The target is a stress-response A/B barrel domain-containing protein from Actinomycetes. The site in question is a patch of helices and neighbouring loops at the edge of a strand, where hydrophobic and acidic side chains lie close together.

Target sequence: MSVLHNVLIRWAPETPAAHRDRARGIARGLAQRIVGIEWLVEGPSVSPEGLEDGFDYALSMSFTDEAARDNYLPHPAHQELVALFADGAIEKVVVYDLVA

Starting antibody Fv: VH: EVQLVQSGAEVKKPGSSVKVSCKASGGTFGYYVISWVRQAPGQGLEWMGGIYNIGGTTNYAQKFQGRVTITADESTSTAYMELSSLRSEDTAVYYCARKDIFDVRKISWGQGTLVTVSS VL: NFMLTQPHSVSESPGKTVTISCTRSSGGNDFFGVNWYQQRPGSAPTTVIYRGSKRKSGVPDRFSGSIDSSSNSASLTISGLKTEDEADYYCQSYDLDTRTIVFGGGTKLTVL

Numbering runs sequentially along each chain. Binder residues are marked VH or VL, and unmarked residues belong to the target. Each step modifies the baseline, the best design so far. All structures and outcomes here come from computation, and no affinity has been measured.

## Step 1: VH I54L and VL D30F

VH I54, in CDR-H2, rests on L73 and forms a backbone hydrogen bond with Q79, while VL D30, in CDR-L1, touches P16. What do VH I54L and VL D30F do?

The pair ranks lower and is dropped. No reliable pose emerges, so contacts cannot explain the result.

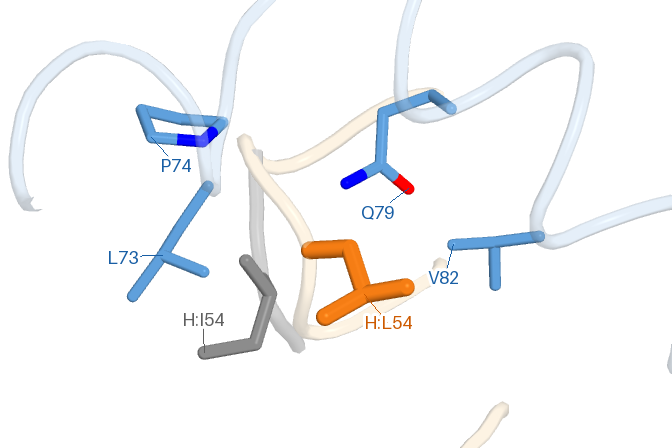
VH I54L laid onto the baseline pose, with the old side chain gray, the new one orange, and target residues L73, P74, Q79 and V82 blue. Only one of the repeated predictions is pictured each time, with dashes for its possible hydrogen bonds; some don't hold up in repeat predictions, and the text doesn't count them.

## Step 2: VH K99M and VL R51Y

VH K99, in CDR-H3, forms a salt bridge with D87. VL R51, in CDR-L2, bridges to E14 and touches G88. How do VH K99M and VL R51Y fare?

They are predicted to be deleterious. The pose is uncertain, but removing positive charges opposite acidic residues is a plausible cause.

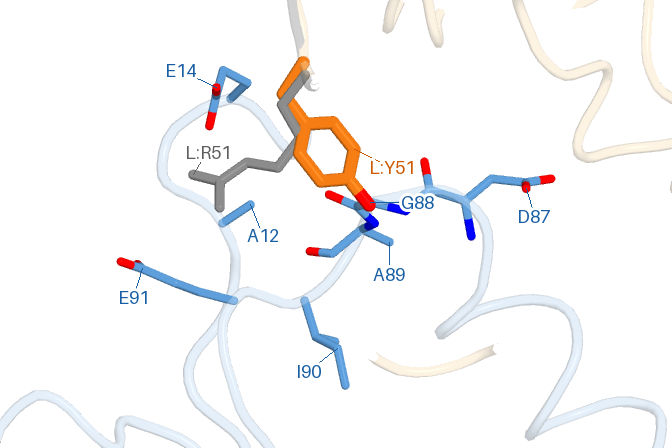
VL R51Y laid onto the baseline pose, near target residues E14, G88 and E91.

## Step 3: VH I101V

VH I101, in CDR-H3, lies against V82 and A86. What happens when VH I101V trims it by one carbon?

The variant comes out far ahead in the prediction and becomes the baseline. Valine keeps the A86 contact and gains a backbone-to-backbone hydrogen bond with D87, while V82 now meets VH F102 instead of VH Y52. The smaller side chain probably lets the loop settle closer.

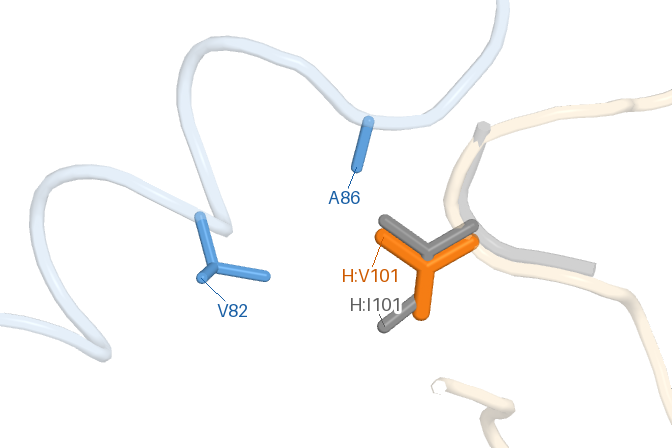
VH I101V beside target residues V82 and A86.

## Step 4: VH Y52H and VH F102S

VH Y52, in CDR-H2, only grazes Q79, A83 and A86, whereas VH F102 nestles among V82, F85, I90 and V93. What follows from VH Y52H with VH F102S?

Together they are expected to reduce affinity sharply, and no dependable pose results. Losing the phenylalanine's hydrophobic packing is the likelier cause, though neither substitution is tested alone.

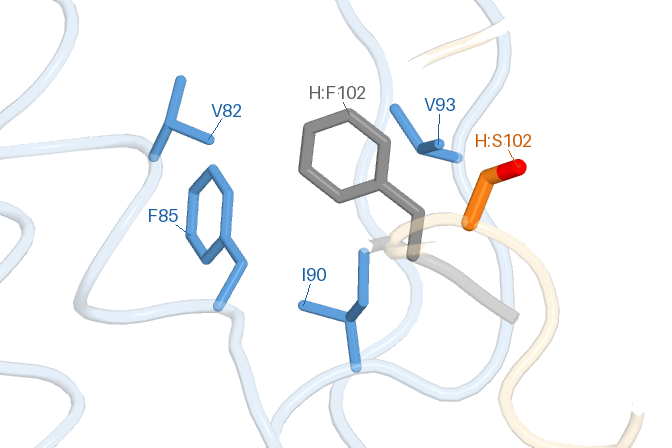
VH F102S with target residues V82, F85, I90 and V93.

## Step 5: VH I54F and VH V104R

VH I54 contacts L73 and Q79, and VH V104, in CDR-H3, sits against D87 and G88. How do the larger side chains of VH I54F and VH V104R compare?

This design ranks far lower and cannot be placed with confidence. Arginine might seem a natural partner for D87, but added bulk at either position may crowd the interface.

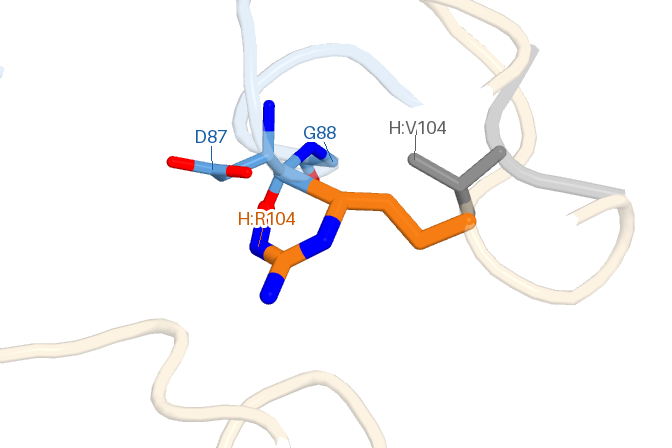
VH V104R beside target residues D87 and G88.

## Step 6: VH T57P

VH T57, in CDR-H2, just brushes Q79. Does VH T57P matter?

It is expected to hurt badly. There is no trustworthy pose to inspect, but proline restricts the backbone and removes an amide hydrogen, which could distort the loop.

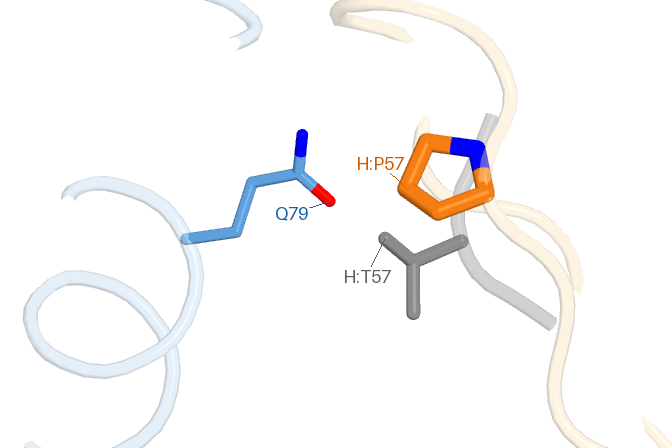
VH T57P near target residue Q79.

## Step 7: VH K99G

VH K99 pairs with the carboxylate of D87. What if VH K99G removes the side chain?

The substitution is predicted to be deleterious. Glycine makes no lasting target contact, so the lost salt bridge is a likely reason, perhaps along with a more flexible loop.

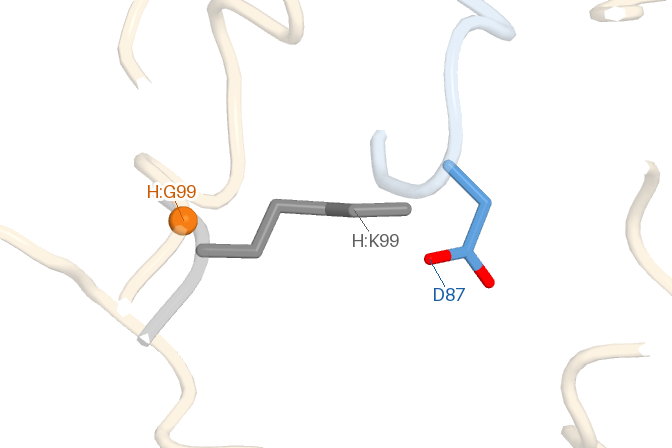
VH K99G opposite target residue D87.

## Step 8: VH V101F and VL D30F

VH V101 touches A86 and bonds to the D87 backbone, while VL D30 now only skims P16. What do the rings of VH V101F and VL D30F bring?

The variant falls far behind in the prediction, with its pose unresolved. A tight space at VH 101 would fit step 3, although the VL substitution may contribute.

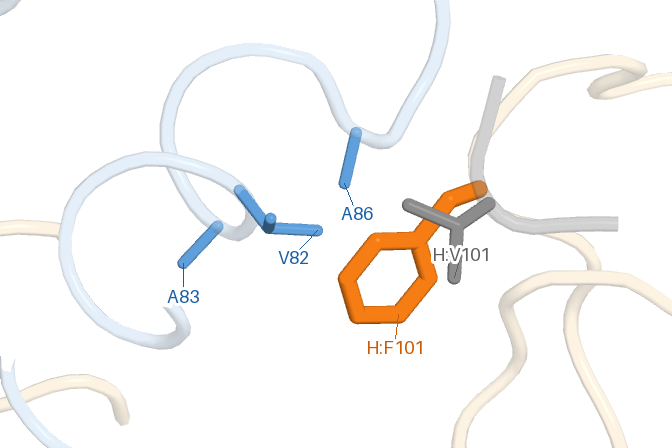
VH V101F with target residues V82, A83 and A86.

## Step 9: VL R51F

In this baseline, VL R51 lies along A12 and G88 and forms salt bridges with E14 and E91. How does VL R51F rank?

It ranks much lower and yields no convincing pose. Phenylalanine offers bulk without charge, which presumably leaves the glutamates without a partner.

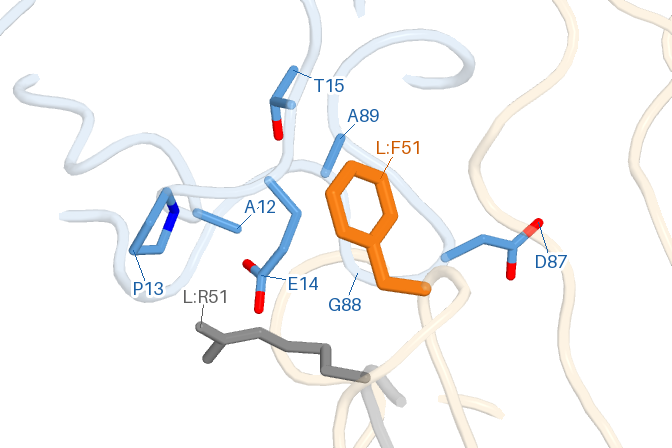
VL R51F near target residues A12, E14 and G88.

## Step 10: VH Y31A and VH I54L

VH Y31, in CDR-H1, leans on H78 and V82 and hydrogen-bonds to Q79 and the L73 backbone. VH I54 also meets L73 and Q79. What comes of VH Y31A plus VH I54L?

A large loss of affinity is predicted, and the binding geometry is unclear. Alanine cannot reproduce the tyrosine's interactions, but the leucine, also present in step 1, may share the blame.

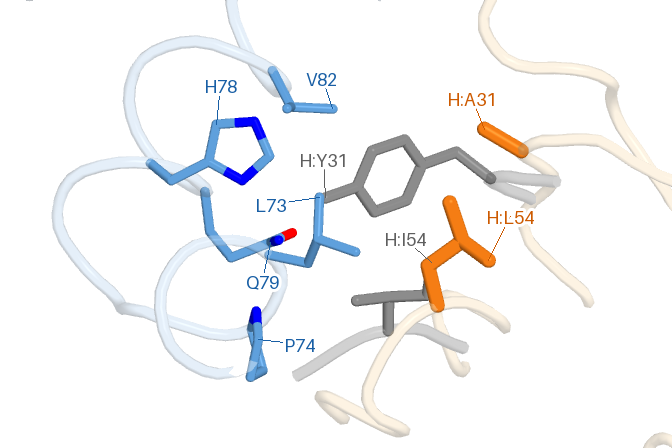
VH Y31A and VH I54L with target residues L73, H78, Q79 and V82.

## Step 11: VH Y52Q and VL L96I

VH Y52 makes only glancing contact with Q79, A83 and A86. VL L96, in CDR-L3, touches H19 and L84. Where do VH Y52Q and VL L96I lead?

They are expected to enhance affinity greatly, and both join the baseline. Glutamine hydrogen-bonds to Q79, while isoleucine keeps L84 and trades H19 for A83. Either or both may improve the fit against this helix.

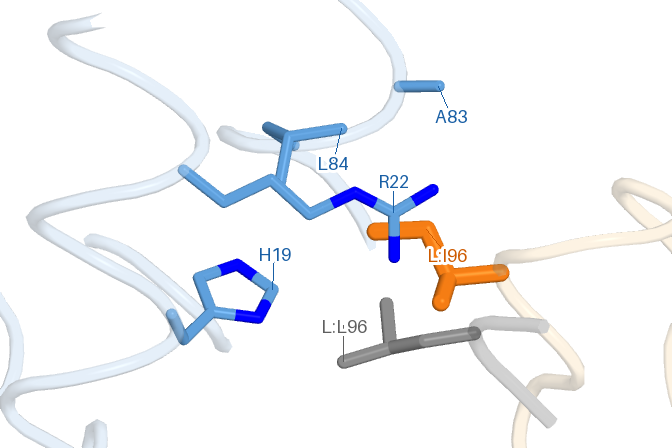
VL L96I among target residues H19, R22, A83 and L84.

## Step 12: VH T57P on the current baseline

VH T57 now has no persistent target contact. What does VH T57P do in this setting?

Once again it is predicted to be strongly deleterious. Proline grazes Q79 and VH V104 gains contact with G88, neither of which explains the drop. Backbone strain remains a reasonable guess.

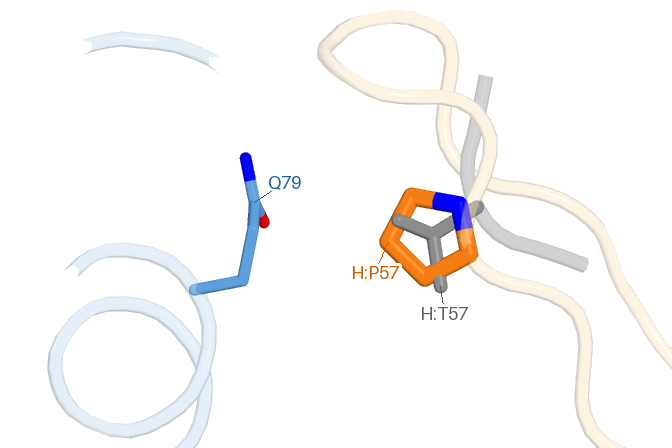
VH T57P beside target residue Q79.

## Step 13: VH K99N

VH K99 touches D87 only lightly in the current model. How does VH K99N compare?

It comes out behind in the prediction. Asparagine makes similarly faint contact, so the difference may lie in lysine's charge, which can attract D87 even without close pairing.

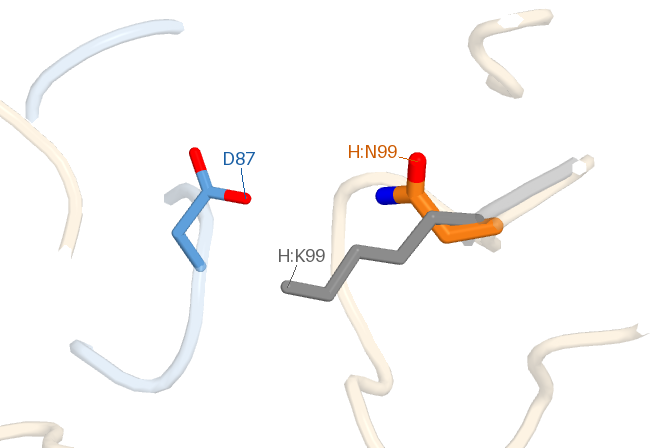
VH K99N opposite target residue D87.

## Step 14: VH G55L and VH V101I

VH G55, in CDR-H2, brushes P74, and VH V101 engages A86 and the D87 backbone. What is the effect of VH G55L with VH V101I?

The combination is expected to hurt considerably and gives no reliable pose. Reversing step 3 probably costs something, and replacing a loop glycine may too.

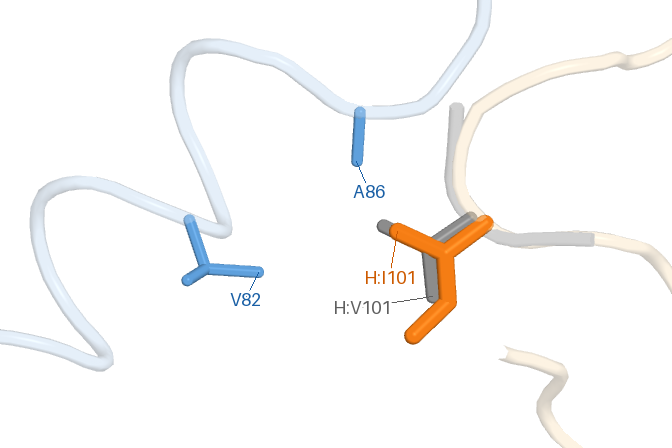
VH V101I beside target residues V82 and A86.

## Step 15: VL F32T and VL Y94L

VL F32, in CDR-L1, covers T15, P16, H19 and A89, while VL Y94, in CDR-L3, rests on D87. What happens with VL F32T and VL Y94L?

The design ranks lower. Leucine maintains the D87 contact, but threonine merely grazes E14, and VL R51 loses its packing against A12 and E14. That points to the missing phenylalanine, without isolating it.

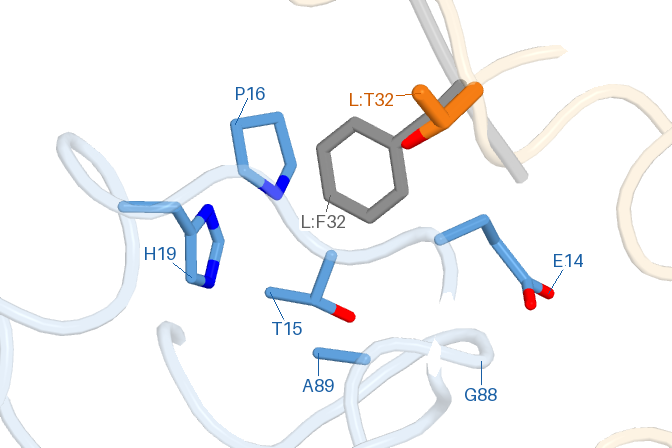
VL F32T with target residues E14, T15, P16, H19 and A89.

## Step 16: VH F29S and VL I96P

VH F29, in CDR-H1, has no consistent target contact, and VL I96 sits on A83 and L84. How do VH F29S and VL I96P fare?

They are predicted to be beneficial and are carried forward. Serine stays off the target, and proline retains A83 and L84. Nearby, VL Q92 gains a hydrogen bond to D87, VL Y94 reaches A86, and VL R99 reaches Q79. Proline may favorably shape CDR-L3, though the serine's share is unknown.

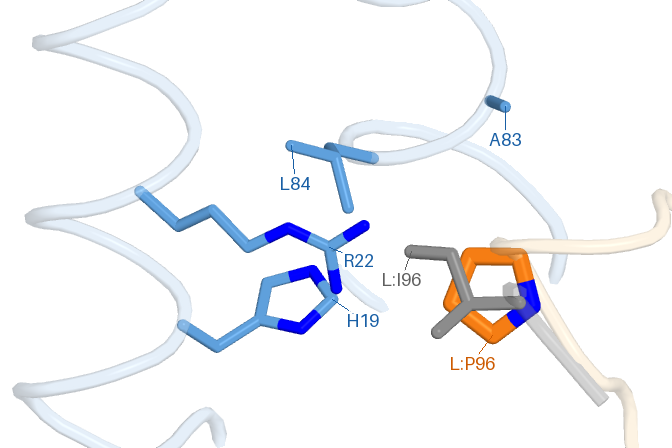
VL I96P among target residues H19, R22, A83 and L84.

## Step 17: VL R51K

VL R51 contacts A12 and G88 while bridging to E14 and E91. What does VL R51K, which keeps the charge, do?

It is expected to reduce affinity. Lysine retains G88 and the E91 salt bridge and bonds to the I90 backbone, but gives up A12 and E14. VH Y31 also loses H78. Arginine's broader head seems better able to span the glutamates.

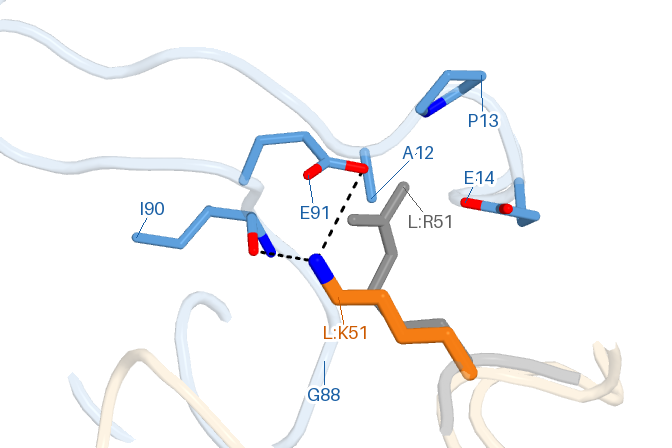
VL R51K with target residues A12, E14, G88, I90 and E91.

## Step 18: VL S93Y and VL R99L

In CDR-L3, VL S93 skims D87 and VL R99 lies across Q79 and A83. What about VL S93Y with VL R99L?

The pair comes out behind in the prediction. Tyrosine finds no stable contact, leucine scarcely reaches A83, and VL P96 loses its packing on A83. Thinner coverage of the helix is a likely explanation.

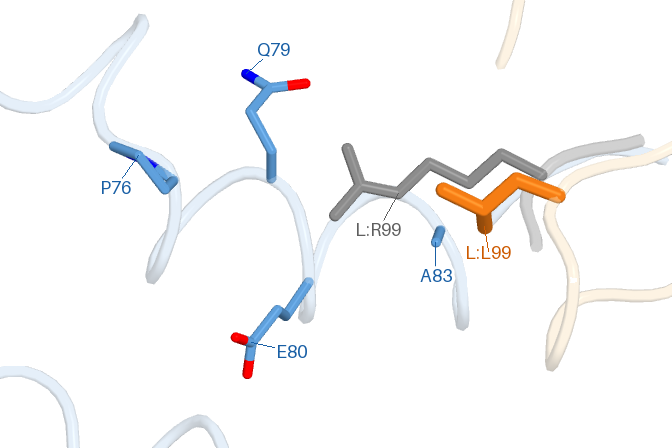
VL R99L near target residues P76, Q79, E80 and A83.

## What this target wants

The best design overall is that of step 16, which ranks far higher than the start and has a confidently predicted interface. It carries VH F29S, VH Y52Q, VH I101V and VL L96P.

Final sequence: VH: EVQLVQSGAEVKKPGSSVKVSCKASGGTSGYYVISWVRQAPGQGLEWMGGIQNIGGTTNYAQKFQGRVTITADESTSTAYMELSSLRSEDTAVYYCARKDVFDVRKISWGQGTLVTVSS VL: NFMLTQPHSVSESPGKTVTISCTRSSGGNDFFGVNWYQQRPGSAPTTVIYRGSKRKSGVPDRFSGSIDSSSNSASLTISGLKTEDEADYYCQSYDPDTRTIVFGGGTKLTVL

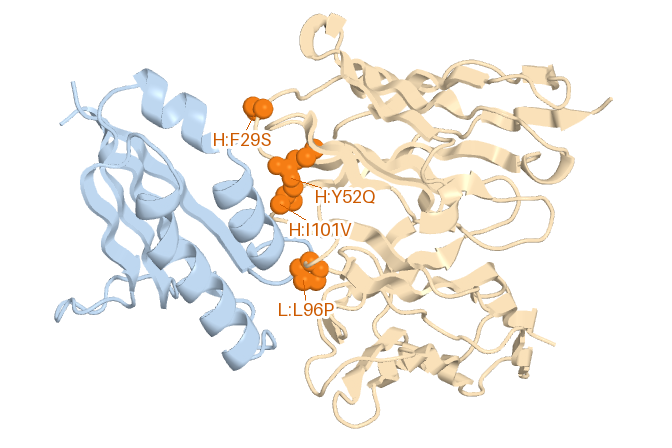
The final complex, with the target pale blue, the binder pale orange, and side chains that differ from the start as orange spheres.

The predictions favor a compact valine at VH 101, where the backbone bonds to D87, beside a large hydrophobic VH F102 that covers V82, F85, I90 and V93. Aromatic VH Y31 and VL F32 flank them, although the evidence for these rings comes from paired substitutions.

For the acidic residues, the models prefer lysine at VH 99 facing D87, and arginine at VL 51 spanning E14 and E91. In the final model, VL Q92 and VL Y94 also engage D87, and VL D97 pairs with R22. Along the helical face, the favored combination has polar VH Q52 bonding to Q79, aliphatic VH I54 against L73 and P74, compact VL P96 on A83 and L84, and the long VL R99 across Q79 and A83.

The predictions argue against removing the positive charges, shrinking those aromatic anchors, or placing proline at VH 57. Extra bulk at VH 101 is disfavored too, as it may be at VH 54, VH 55 and VH 104, where it is never tested alone.